# Substitutions in an antibody Fv directed at fluoroacetyl-CoA thioesterase

A glutamate on a β-strand, ringed by hydrogen-bonding side chains of the antibody, was the most distinctive residue of this site on fluoroacetyl-CoA thioesterase from Actinomycetes. Around it lay neighbouring strands, one face of a helix and an acidic loop. Every structure and effect described here was predicted, and none rested on a binding measurement.

Target sequence: MKVQPGLSAEFRVEVGATDTAVAVGSGDVAVLATPRVVALAEHATVLALRGRLSSAQTSVGIEVSVRHRRPSPPGTVLTVAARLAEVDGPRLAFRVVVHDGDLPVADGTIRRTIVDRASFLARAGER

Starting Fv: VH: EVQLVQSGAEVKKPGESLKISCKGSGYSFSASHIGWVRQMPGKGLEWMGMINIASGIIYYSEKFKVQVTISADKSISTAYLQWSSLKASDTAMYYCARSDGRKRFAYDYWGQGTLVTVSS VL: DIVMTQTPLSLSVTPGQPASISCRSSQSVVGYEGYTELHWYLQKPGQSPQLLIYEASNRFSGVPDRFSGSGSGTDFTLKISRVEAEDVGVYYCMQSLLQPSTFGQGTKVEIK

Structure prediction before any mutation:
Amino acid sequence: MKVQPGLSAEFRVEVGATDTAVAVGSGDVAVLATPRVVALAEHATVLALRGRLSSAQTSVGIEVSVRHRRPSPPGTVLTVAARLAEVDGPRLAFRVVVHDGDLPVADGTIRRTIVDRASFLARAGER
Amino acid sequence: EVQLVQSGAEVKKPGESLKISCKGSGYSFSASHIGWVRQMPGKGLEWMGMINIASGIIYYSEKFKVQVTISADKSISTAYLQWSSLKASDTAMYYCARSDGRKRFAYDYWGQGTLVTVSS
Amino acid sequence: DIVMTQTPLSLSVTPGQPASISCRSSQSVVGYEGYTELHWYLQKPGQSPQLLIYEASNRFSGVPDRFSGSGSGTDFTLKISRVEAEDVGVYYCMQSLLQPSTFGQGTKVEIK
């Protein structure tokens, strides 16, 4: 399968009580935590690559730049999308967006790199 | 009350361009997705692609990615499917369908279909 | 792409008898947080498709309770407890987990 600009994926998620800033320890209010927004956006980048890598390959996140623009209380249903914008060898740059209906919640860029699974895990065990 | 109304049937010759439309009413158009589905004569349903109206992100089936363009105009609650150069093999019924955030991209309302006939 | 395989492709049913349609996906259609992204549609003769079942088992508004959906992972079933003349048409499953979304080949249901 070919990894090329334009690969996209989208999923929906409902904000749960365990996704809030107070629940994850990133703040003291009961709205969607910014770290959880990042995790959701990264998941969309993984979805965009599903079925596009060989069984010997995986991708790993290497950089995240996300603006969290709007609070989302529990019960909010979000659409989380990623689009592959740039490919530079094994390095991938995704544009990510999060919406509550037509209301912008978050957006940004996530970078991933394609690695050999076995080699990557072996190196992670060193030092 | 939710309605998707598609533009009328088209009879075209190979090489001609075409843009067909799908107008939504009775719901918040900009908070939804519009998908396009082809049905060739006597055949099953084929997903062509969809547009997330809110984000503007367009998703194509690989088969259709270079053959058609999907777009929308929020100001008039209308989605479009467009060919720059029709082929006889484009003869089919084309449906638009919408989804919202509550049914995990299930298409809950469908347009009436636009029959496109391409013949010499 | 996720391949959706329906069986049977054609079904001839005596009125009032049950019918069962299978849909199998080439990989799991269970998404984030465990939601199943498998939906069923009916296309009656000369009509647009209409939603019957969303998320494997939820009946859409106005769909009679003789229609039910079940299954998990890769294996799904649509059942009609008592087939009526108005149920004639082609039934499709569709996955929405991965873009591109994909339909099964369709199952034509006829009254014999």

Antibody residues carry the prefix HC (heavy chain) or LC (light chain) and are numbered sequentially along each chain; residues without a prefix belong to the target. In the starting model, the central glutamate, Glu10, formed hydrogen bonds with HC His33, HC Asn52 and HC Tyr59. Each design was built from, and compared with, the current lead, initially the starting Fv.

## 1. LC p.Glu33Gln

LC p.Glu33Gln, in CDR-L1, was predicted to be strongly beneficial. The original glutamate had rested against Val13 with its negative charge close to Asp19. Glutamine kept the Val13 contact, extended it to Glu14 and hydrogen-bonded to the Glu14 backbone. An amide of similar size probably relieved the repulsion while supplying a hydrogen-bond donor. Although LC Tyr32 lost its bond to Arg36, this design became the current lead.

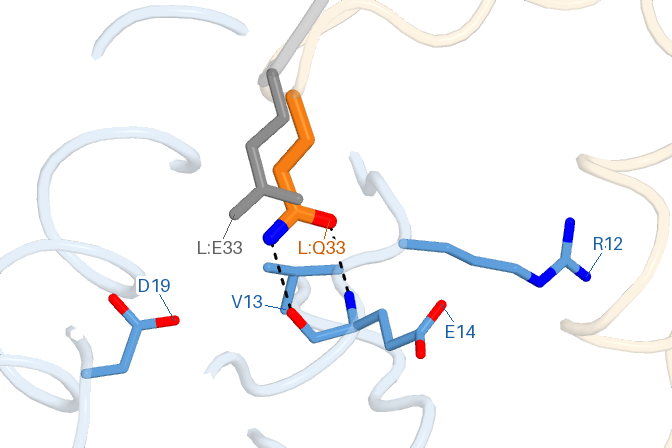
LC p.Glu33Gln beside Arg12, Val13, Glu14 and Asp19, with the old side chain gray, the new one orange and target residues blue. Only one of the repeated predictions is pictured each time, with dashes for its possible hydrogen bonds; only those that persist from model to model count as bonds in the text.

## 2. LC p.Leu98Tyr/p.Pro100Tyr

The CDR-L3 pair LC p.Leu98Tyr/p.Pro100Tyr was predicted to be strongly deleterious. LC Leu98 had lain against Leu47 and Arg50, whereas LC Pro100 had no persistent partner. The variant could not be placed reliably on the target, so no new contacts were available to explain the result. The current lead was retained.

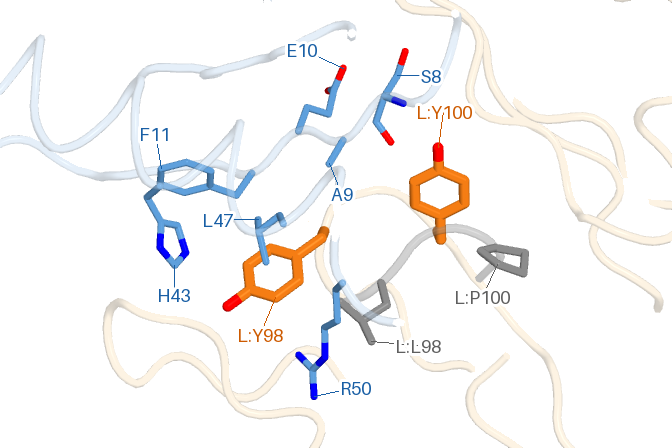
LC p.Leu98Tyr/p.Pro100Tyr superimposed on the earlier pose, near Ser8, Glu10, Leu47 and Arg50.

## 3. HC p.Ser28Arg/p.Ser30Pro/p.Phe105Tyr and LC p.Tyr32Thr

A strongly deleterious effect was predicted for HC p.Ser28Arg/p.Ser30Pro/p.Phe105Tyr with LC p.Tyr32Thr, and the set was discarded. In the current lead, HC Ser28 grazed Asp102, HC Ser30 hydrogen-bonded to it, and HC Phe105 lay over Glu10 and Arg12. LC Tyr32 occupied a largely hydrophobic patch formed by Phe11, Val13, Leu40 and His43.

No dependable pose emerged for the variant. Threonine may have been too short to cover that patch, and proline lacked serine's hydrogen-bond donors, but the individual effects could not be separated.

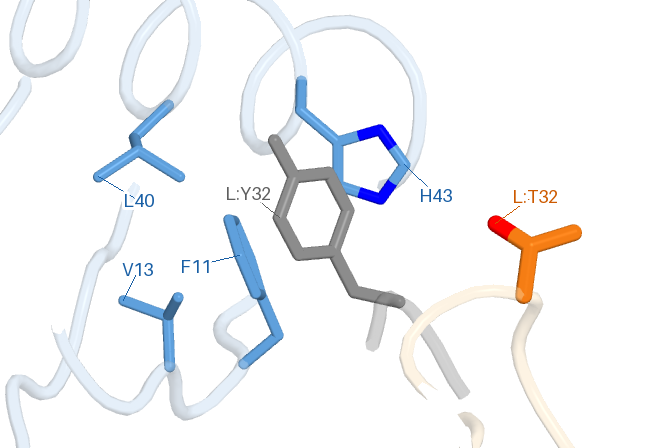
LC p.Tyr32Thr overlaid on the earlier pose, with Phe11, Val13, Leu40 and His43.

## 4. HC p.Ser28Lys/p.Ile58Glu

HC p.Ser28Lys/p.Ile58Glu was predicted to be beneficial, and both substitutions entered the current lead. Where serine had scarcely reached Asp102, the longer, positively charged lysine in CDR-H1 lay against it and formed a salt bridge. HC position 58 had no lasting target contact before or after, while LC Gln99 gained a hydrogen bond to the Glu10 backbone. Charge pairing with the acidic loop was the likeliest explanation, although the lysine was not tested alone.

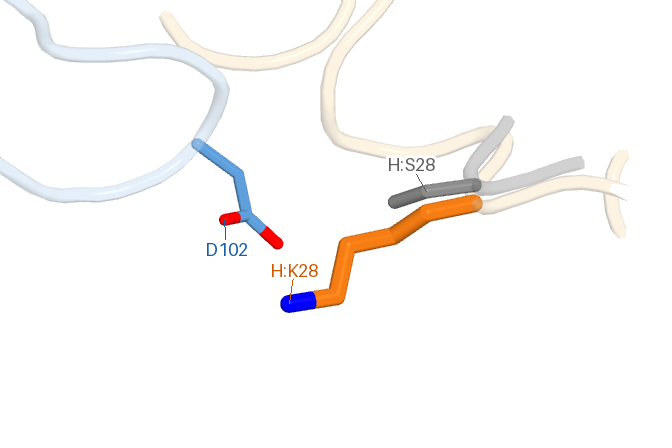
HC p.Ser28Lys next to Asp102.

## 5. HC p.Ala54Met and LC p.Tyr35Phe

Combining HC p.Ala54Met with LC p.Tyr35Phe was predicted to be deleterious. HC Ala54 had fitted against His99 and Asp102; methionine kept His99 but exchanged Asp102 for Gly101. LC Tyr35 had hydrogen-bonded to Glu14, whereas phenylalanine, lacking the hydroxyl, made no stable contact. Either added bulk beside the acidic loop or the missing polar group could have been responsible, and neither substitution was kept.

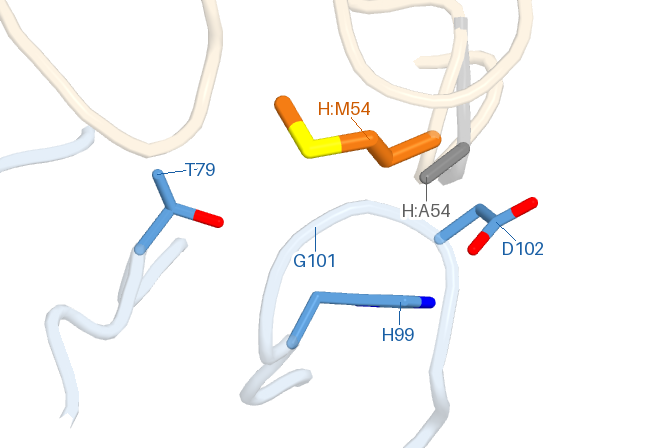
HC p.Ala54Met among Thr79, His99, Gly101 and Asp102.

## 6. HC p.His33Ser and LC p.Leu98Tyr

The prediction for HC p.His33Ser with LC p.Leu98Tyr was neutral. Histidine had both pressed against Glu10 and hydrogen-bonded to it, but serine hardly reached it, and HC Met50 now contacted the glutamate. LC Tyr98 covered Leu47 as well as Arg50, where leucine in the current lead met only Arg50. A loss in one chain may have offset a gain in the other. The current lead did not change.

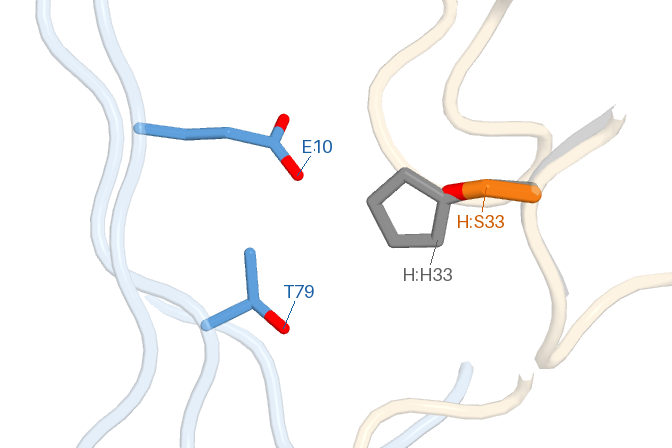
HC p.His33Ser with Glu10 and Thr79.

## 7. HC p.Arg102Ser and LC p.Glu37Gln

HC p.Arg102Ser together with LC p.Glu37Gln was predicted to be strongly deleterious and was not carried forward. HC Arg102 had only brushed Gly75 and Val77, and LC Glu37 had no consistent contact. Their replacements were also marginal, serine near Arg12 and glutamine near Glu10 and Phe11.

The whole pose shifted, however. CDR-H2 gained contacts with Arg83 and Val97, while HC Tyr59 lost Ala9 and Glu10, including its hydrogen bond. This disengagement plausibly contributed to the decline, although the local contacts did not explain why the Fv moved.

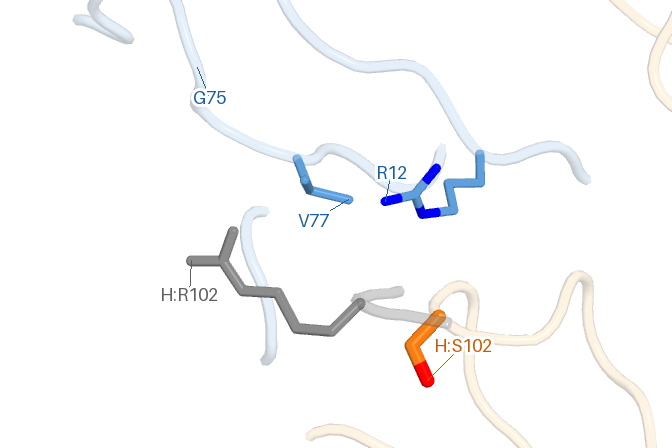
HC p.Arg102Ser with Arg12, Gly75 and Val77.

## 8. HC p.Tyr59Leu and LC p.Gln33Ile

For HC p.Tyr59Leu with LC p.Gln33Ile, the predicted effect was strongly deleterious, leaving the current lead in place. HC Tyr59 had stretched along Ser8, Ala9 and Glu10 and hydrogen-bonded to the last. LC Gln33 had contacted Val13 and bonded to the Glu14 backbone. The variant's placement was too uncertain to interpret, but neither aliphatic side chain could have made those bonds, which suggested that polar attachments along this strand mattered.

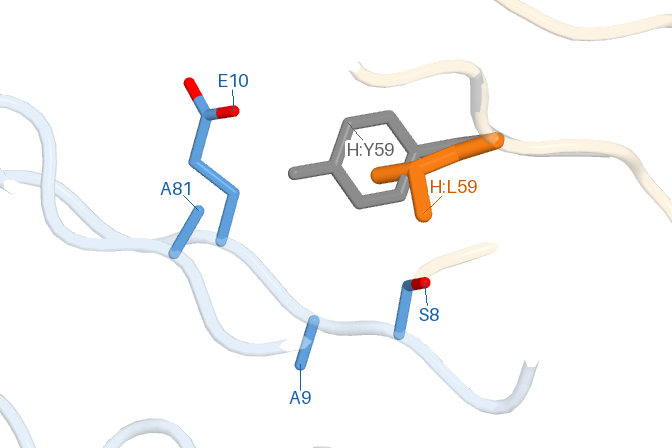
HC p.Tyr59Leu mapped onto the earlier pose, beside Ser8, Ala9, Glu10 and Ala81.

## 9. LC p.Leu98Tyr/p.Pro100Tyr

Introduced this time into the current lead from design 4, LC p.Leu98Tyr/p.Pro100Tyr was predicted to be beneficial and was adopted. LC Tyr98 added Leu47 to leucine's Arg50 contact and formed a backbone-to-backbone hydrogen bond with Glu10. Unlike the unengaged proline, LC Tyr100 lay against Ser8 and Arg50 and bonded to the Ser8 backbone.

Elsewhere, HC Arg102 engaged Asp100 and the HC Ser55 backbone bonded to Arg95. HC His33 lost its packing against Glu10, LC Tyr35 its bond to Glu14, and LC Gln99 its bond to the Glu10 backbone.

The same pair had been strongly deleterious in design 2, whose background lacked only HC p.Ser28Lys/p.Ile58Glu. The contacts did not account for this reversal, so the benefit could not be assumed to transfer to other backgrounds.

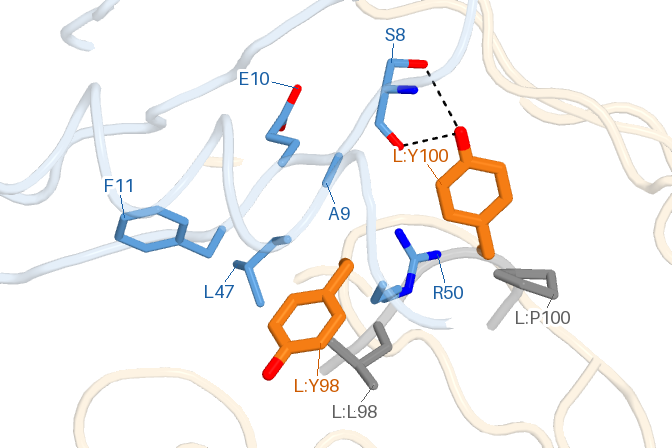
LC p.Leu98Tyr/p.Pro100Tyr alongside Ser8 to Phe11, Leu47 and Arg50.

## 10. HC p.Arg102Ile

On its own, HC p.Arg102Ile in CDR-H3 was predicted to be strongly deleterious. By this stage the arginine rested against Asp100 and Gly101, forming both a salt bridge with Asp100 and a hydrogen bond to its backbone. With isoleucine, no credible arrangement of the complex was obtained. A short, branched hydrocarbon presumably could not replace the reach and polarity of arginine, which was retained.

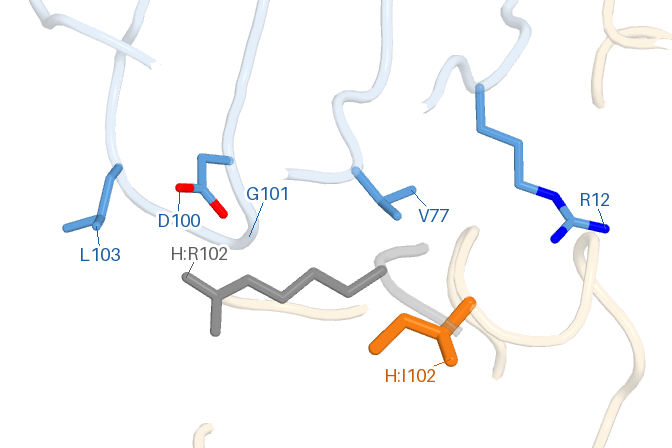
HC p.Arg102Ile superimposed on the earlier pose, near Val77, Asp100, Gly101 and Leu103.

## 11. HC p.Lys28Thr/p.Ala31Glu/p.Ala54Ser and LC p.Tyr100Pro

HC p.Lys28Thr/p.Ala31Glu/p.Ala54Ser with LC p.Tyr100Pro was predicted to be strongly deleterious and was set aside. Threonine lost the lysine's salt bridge to Asp102, and HC Glu31 kept alanine's contacts but brought a negative charge close to that aspartate. HC Ser54 exchanged its His99 contact for a bond to the Gly101 backbone. Proline gave up Ser8 and Arg50, and HC Arg102 lost its packing and backbone bond at Asp100.

New contacts at Glu10 and Arg12 evidently did not compensate. Poorer charge matching at the acidic loop was a plausible cause, as was the CDR-L3 reversion.

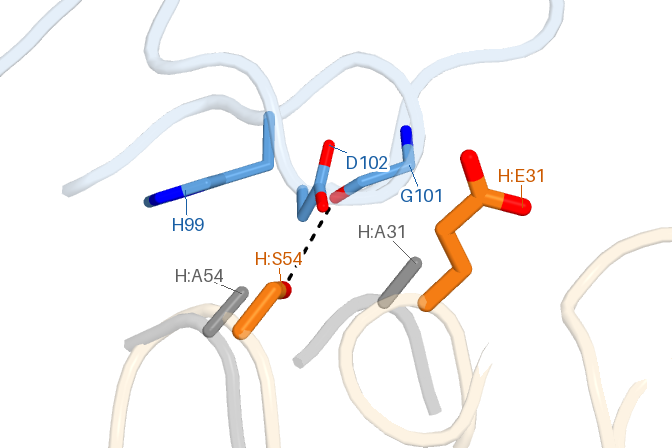
HC p.Ala31Glu/p.Ala54Ser beside His99, Gly101 and Asp102.

## 12. HC p.His33Arg and LC p.Glu37Asp

A neutral effect was predicted for HC p.His33Arg with LC p.Glu37Asp. Arginine replaced histidine's hydrogen bond to Glu10 with a salt bridge and also bonded to Thr79. LC Glu37, however, formed a salt bridge with Arg12 in the current lead, and the shorter aspartate only skimmed that residue. LC Tyr98 also gained Phe11 but lost its backbone bond to Glu10. Gains and losses appeared to cancel, and the current lead stood.

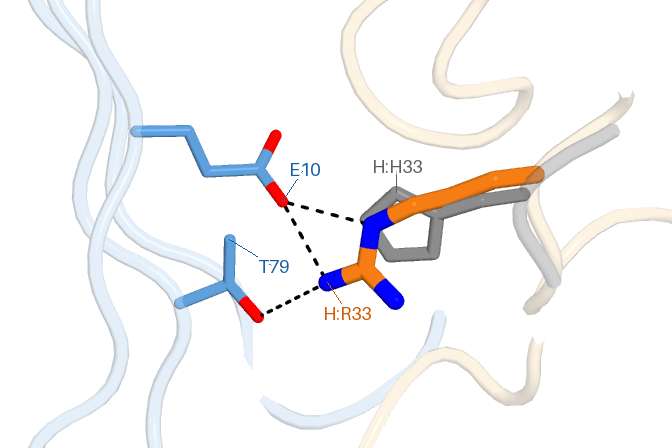
HC p.His33Arg with Glu10 and Thr79.

## 13. LC p.Tyr35His

LC p.Tyr35His was predicted to be neutral and was not adopted. Histidine lay against Arg12 as tyrosine had, although LC Gln33 no longer packed against Glu14. Either polar ring seemed adequate in this background.

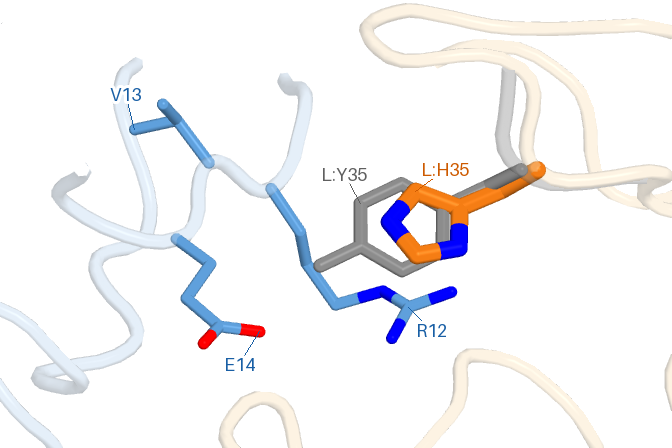
LC p.Tyr35His near Arg12, Val13 and Glu14.

## 14. HC p.Ile57Phe/p.Arg104His and LC p.Tyr35Gln/p.Tyr100His

HC p.Ile57Phe/p.Arg104His with LC p.Tyr35Gln/p.Tyr100His was predicted to be beneficial and became the current lead. Isoleucine had touched only Arg83, whereas phenylalanine spread across Ala81, Ala82, Arg83, Arg95 and Val97. Small nonpolar side chains and arginine stems probably offered a suitable surface for a flat ring.

LC Gln35 replaced packing against Arg12 with a hydrogen bond to its backbone. LC His100 gave up tyrosine's packing but kept the Ser8 backbone bond and added a further bond to that serine. HC position 104 remained at the fringe of Arg12. Elsewhere, LC Tyr98 gained Ala9 and Phe11, HC Ser55 traded its Arg95 bond for contact with Val97, and LC Gln99 lost a bond to Glu10. No single substitution could be credited.

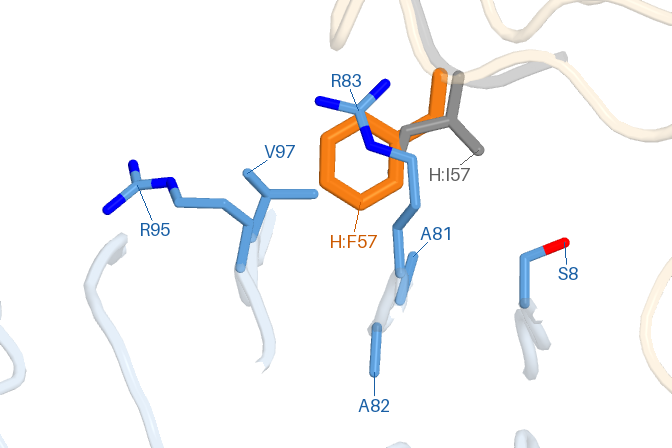
HC p.Ile57Phe with Ala81, Ala82, Arg83, Arg95 and Val97.

## 15. HC p.Ala54Asn/p.Lys103Asp/p.Phe105Asp and LC p.Tyr98Glu

The combination of HC p.Ala54Asn/p.Lys103Asp/p.Phe105Asp and LC p.Tyr98Glu was predicted to be deleterious and was not kept. HC Asp105 formed a salt bridge with Arg12, LC Glu98 formed one with Arg50, and HC Asn54 hydrogen-bonded to His99. In exchange, the aromatic contacts of HC Phe105 and LC Tyr98 with Phe11 disappeared, as did the backbone bond from HC position 103 to Arg12. HC Ser30 and HC Ala31 also ceased to pack against Asp102. The new ion pairs may not have repaid the lost packing and the cost of desolvating their charges.

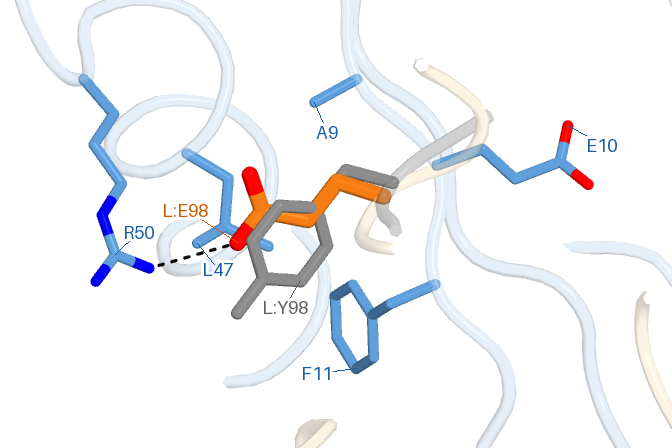
LC p.Tyr98Glu among Ala9, Glu10, Phe11, Leu47 and Arg50.

## Interface preferences of the target

Design 14 ranked highest overall and was predicted to be far better than the starting Fv. It carried HC p.Ser28Lys/p.Ile57Phe/p.Ile58Glu/p.Arg104His and LC p.Glu33Gln/p.Tyr35Gln/p.Leu98Tyr/p.Pro100His.

Final Fv: VH: EVQLVQSGAEVKKPGESLKISCKGSGYKFSASHIGWVRQMPGKGLEWMGMINIASGFEYYSEKFKVQVTISADKSISTAYLQWSSLKASDTAMYYCARSDGRKHFAYDYWGQGTLVTVSS VL: DIVMTQTPLSLSVTPGQPASISCRSSQSVVGYQGQTELHWYLQKPGQSPQLLIYEASNRFSGVPDRFSGSGSGTDFTLKISRVEAEDVGVYYCMQSLYQHSTFGQGTKVEIK

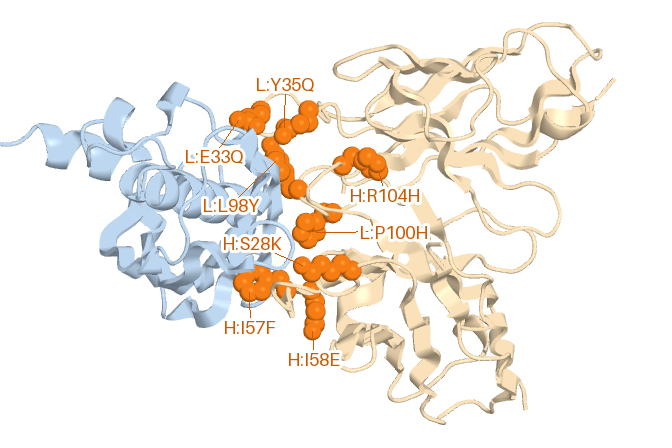
The final complex, with the target pale blue, the Fv pale orange and side chains differing from the start shown as orange spheres.

Along the strand from Ser8 to Glu14, the predictions favored hydrogen-bonding side chains: HC His33, HC Asn52 and HC Tyr59 around Glu10, with LC Gln33, LC Gln35 and LC His100 addressing the backbone. The neutral amide at LC position 33 had the clearest individual support. At the acidic loop they favored long cations, HC Lys28 for Asp102 and HC Arg102 for Asp100, with small residues at HC positions 30, 31 and 54. Aromatic rings covered the less polar surfaces, with LC Tyr32, LC Tyr98 and HC Phe105 around Phe11 and HC Phe57 near Val97, while LC Glu37 and LC Glu55 paired with Arg12.

The predictions disfavored an acidic side chain near Asp19 and the replacement of HC Arg102. On evidence from combined substitutions only, they also argued against negative charge beside Asp102, aliphatic residues in place of the strand's hydrogen-bond partners, and the exchange of aromatic packing for additional salt bridges.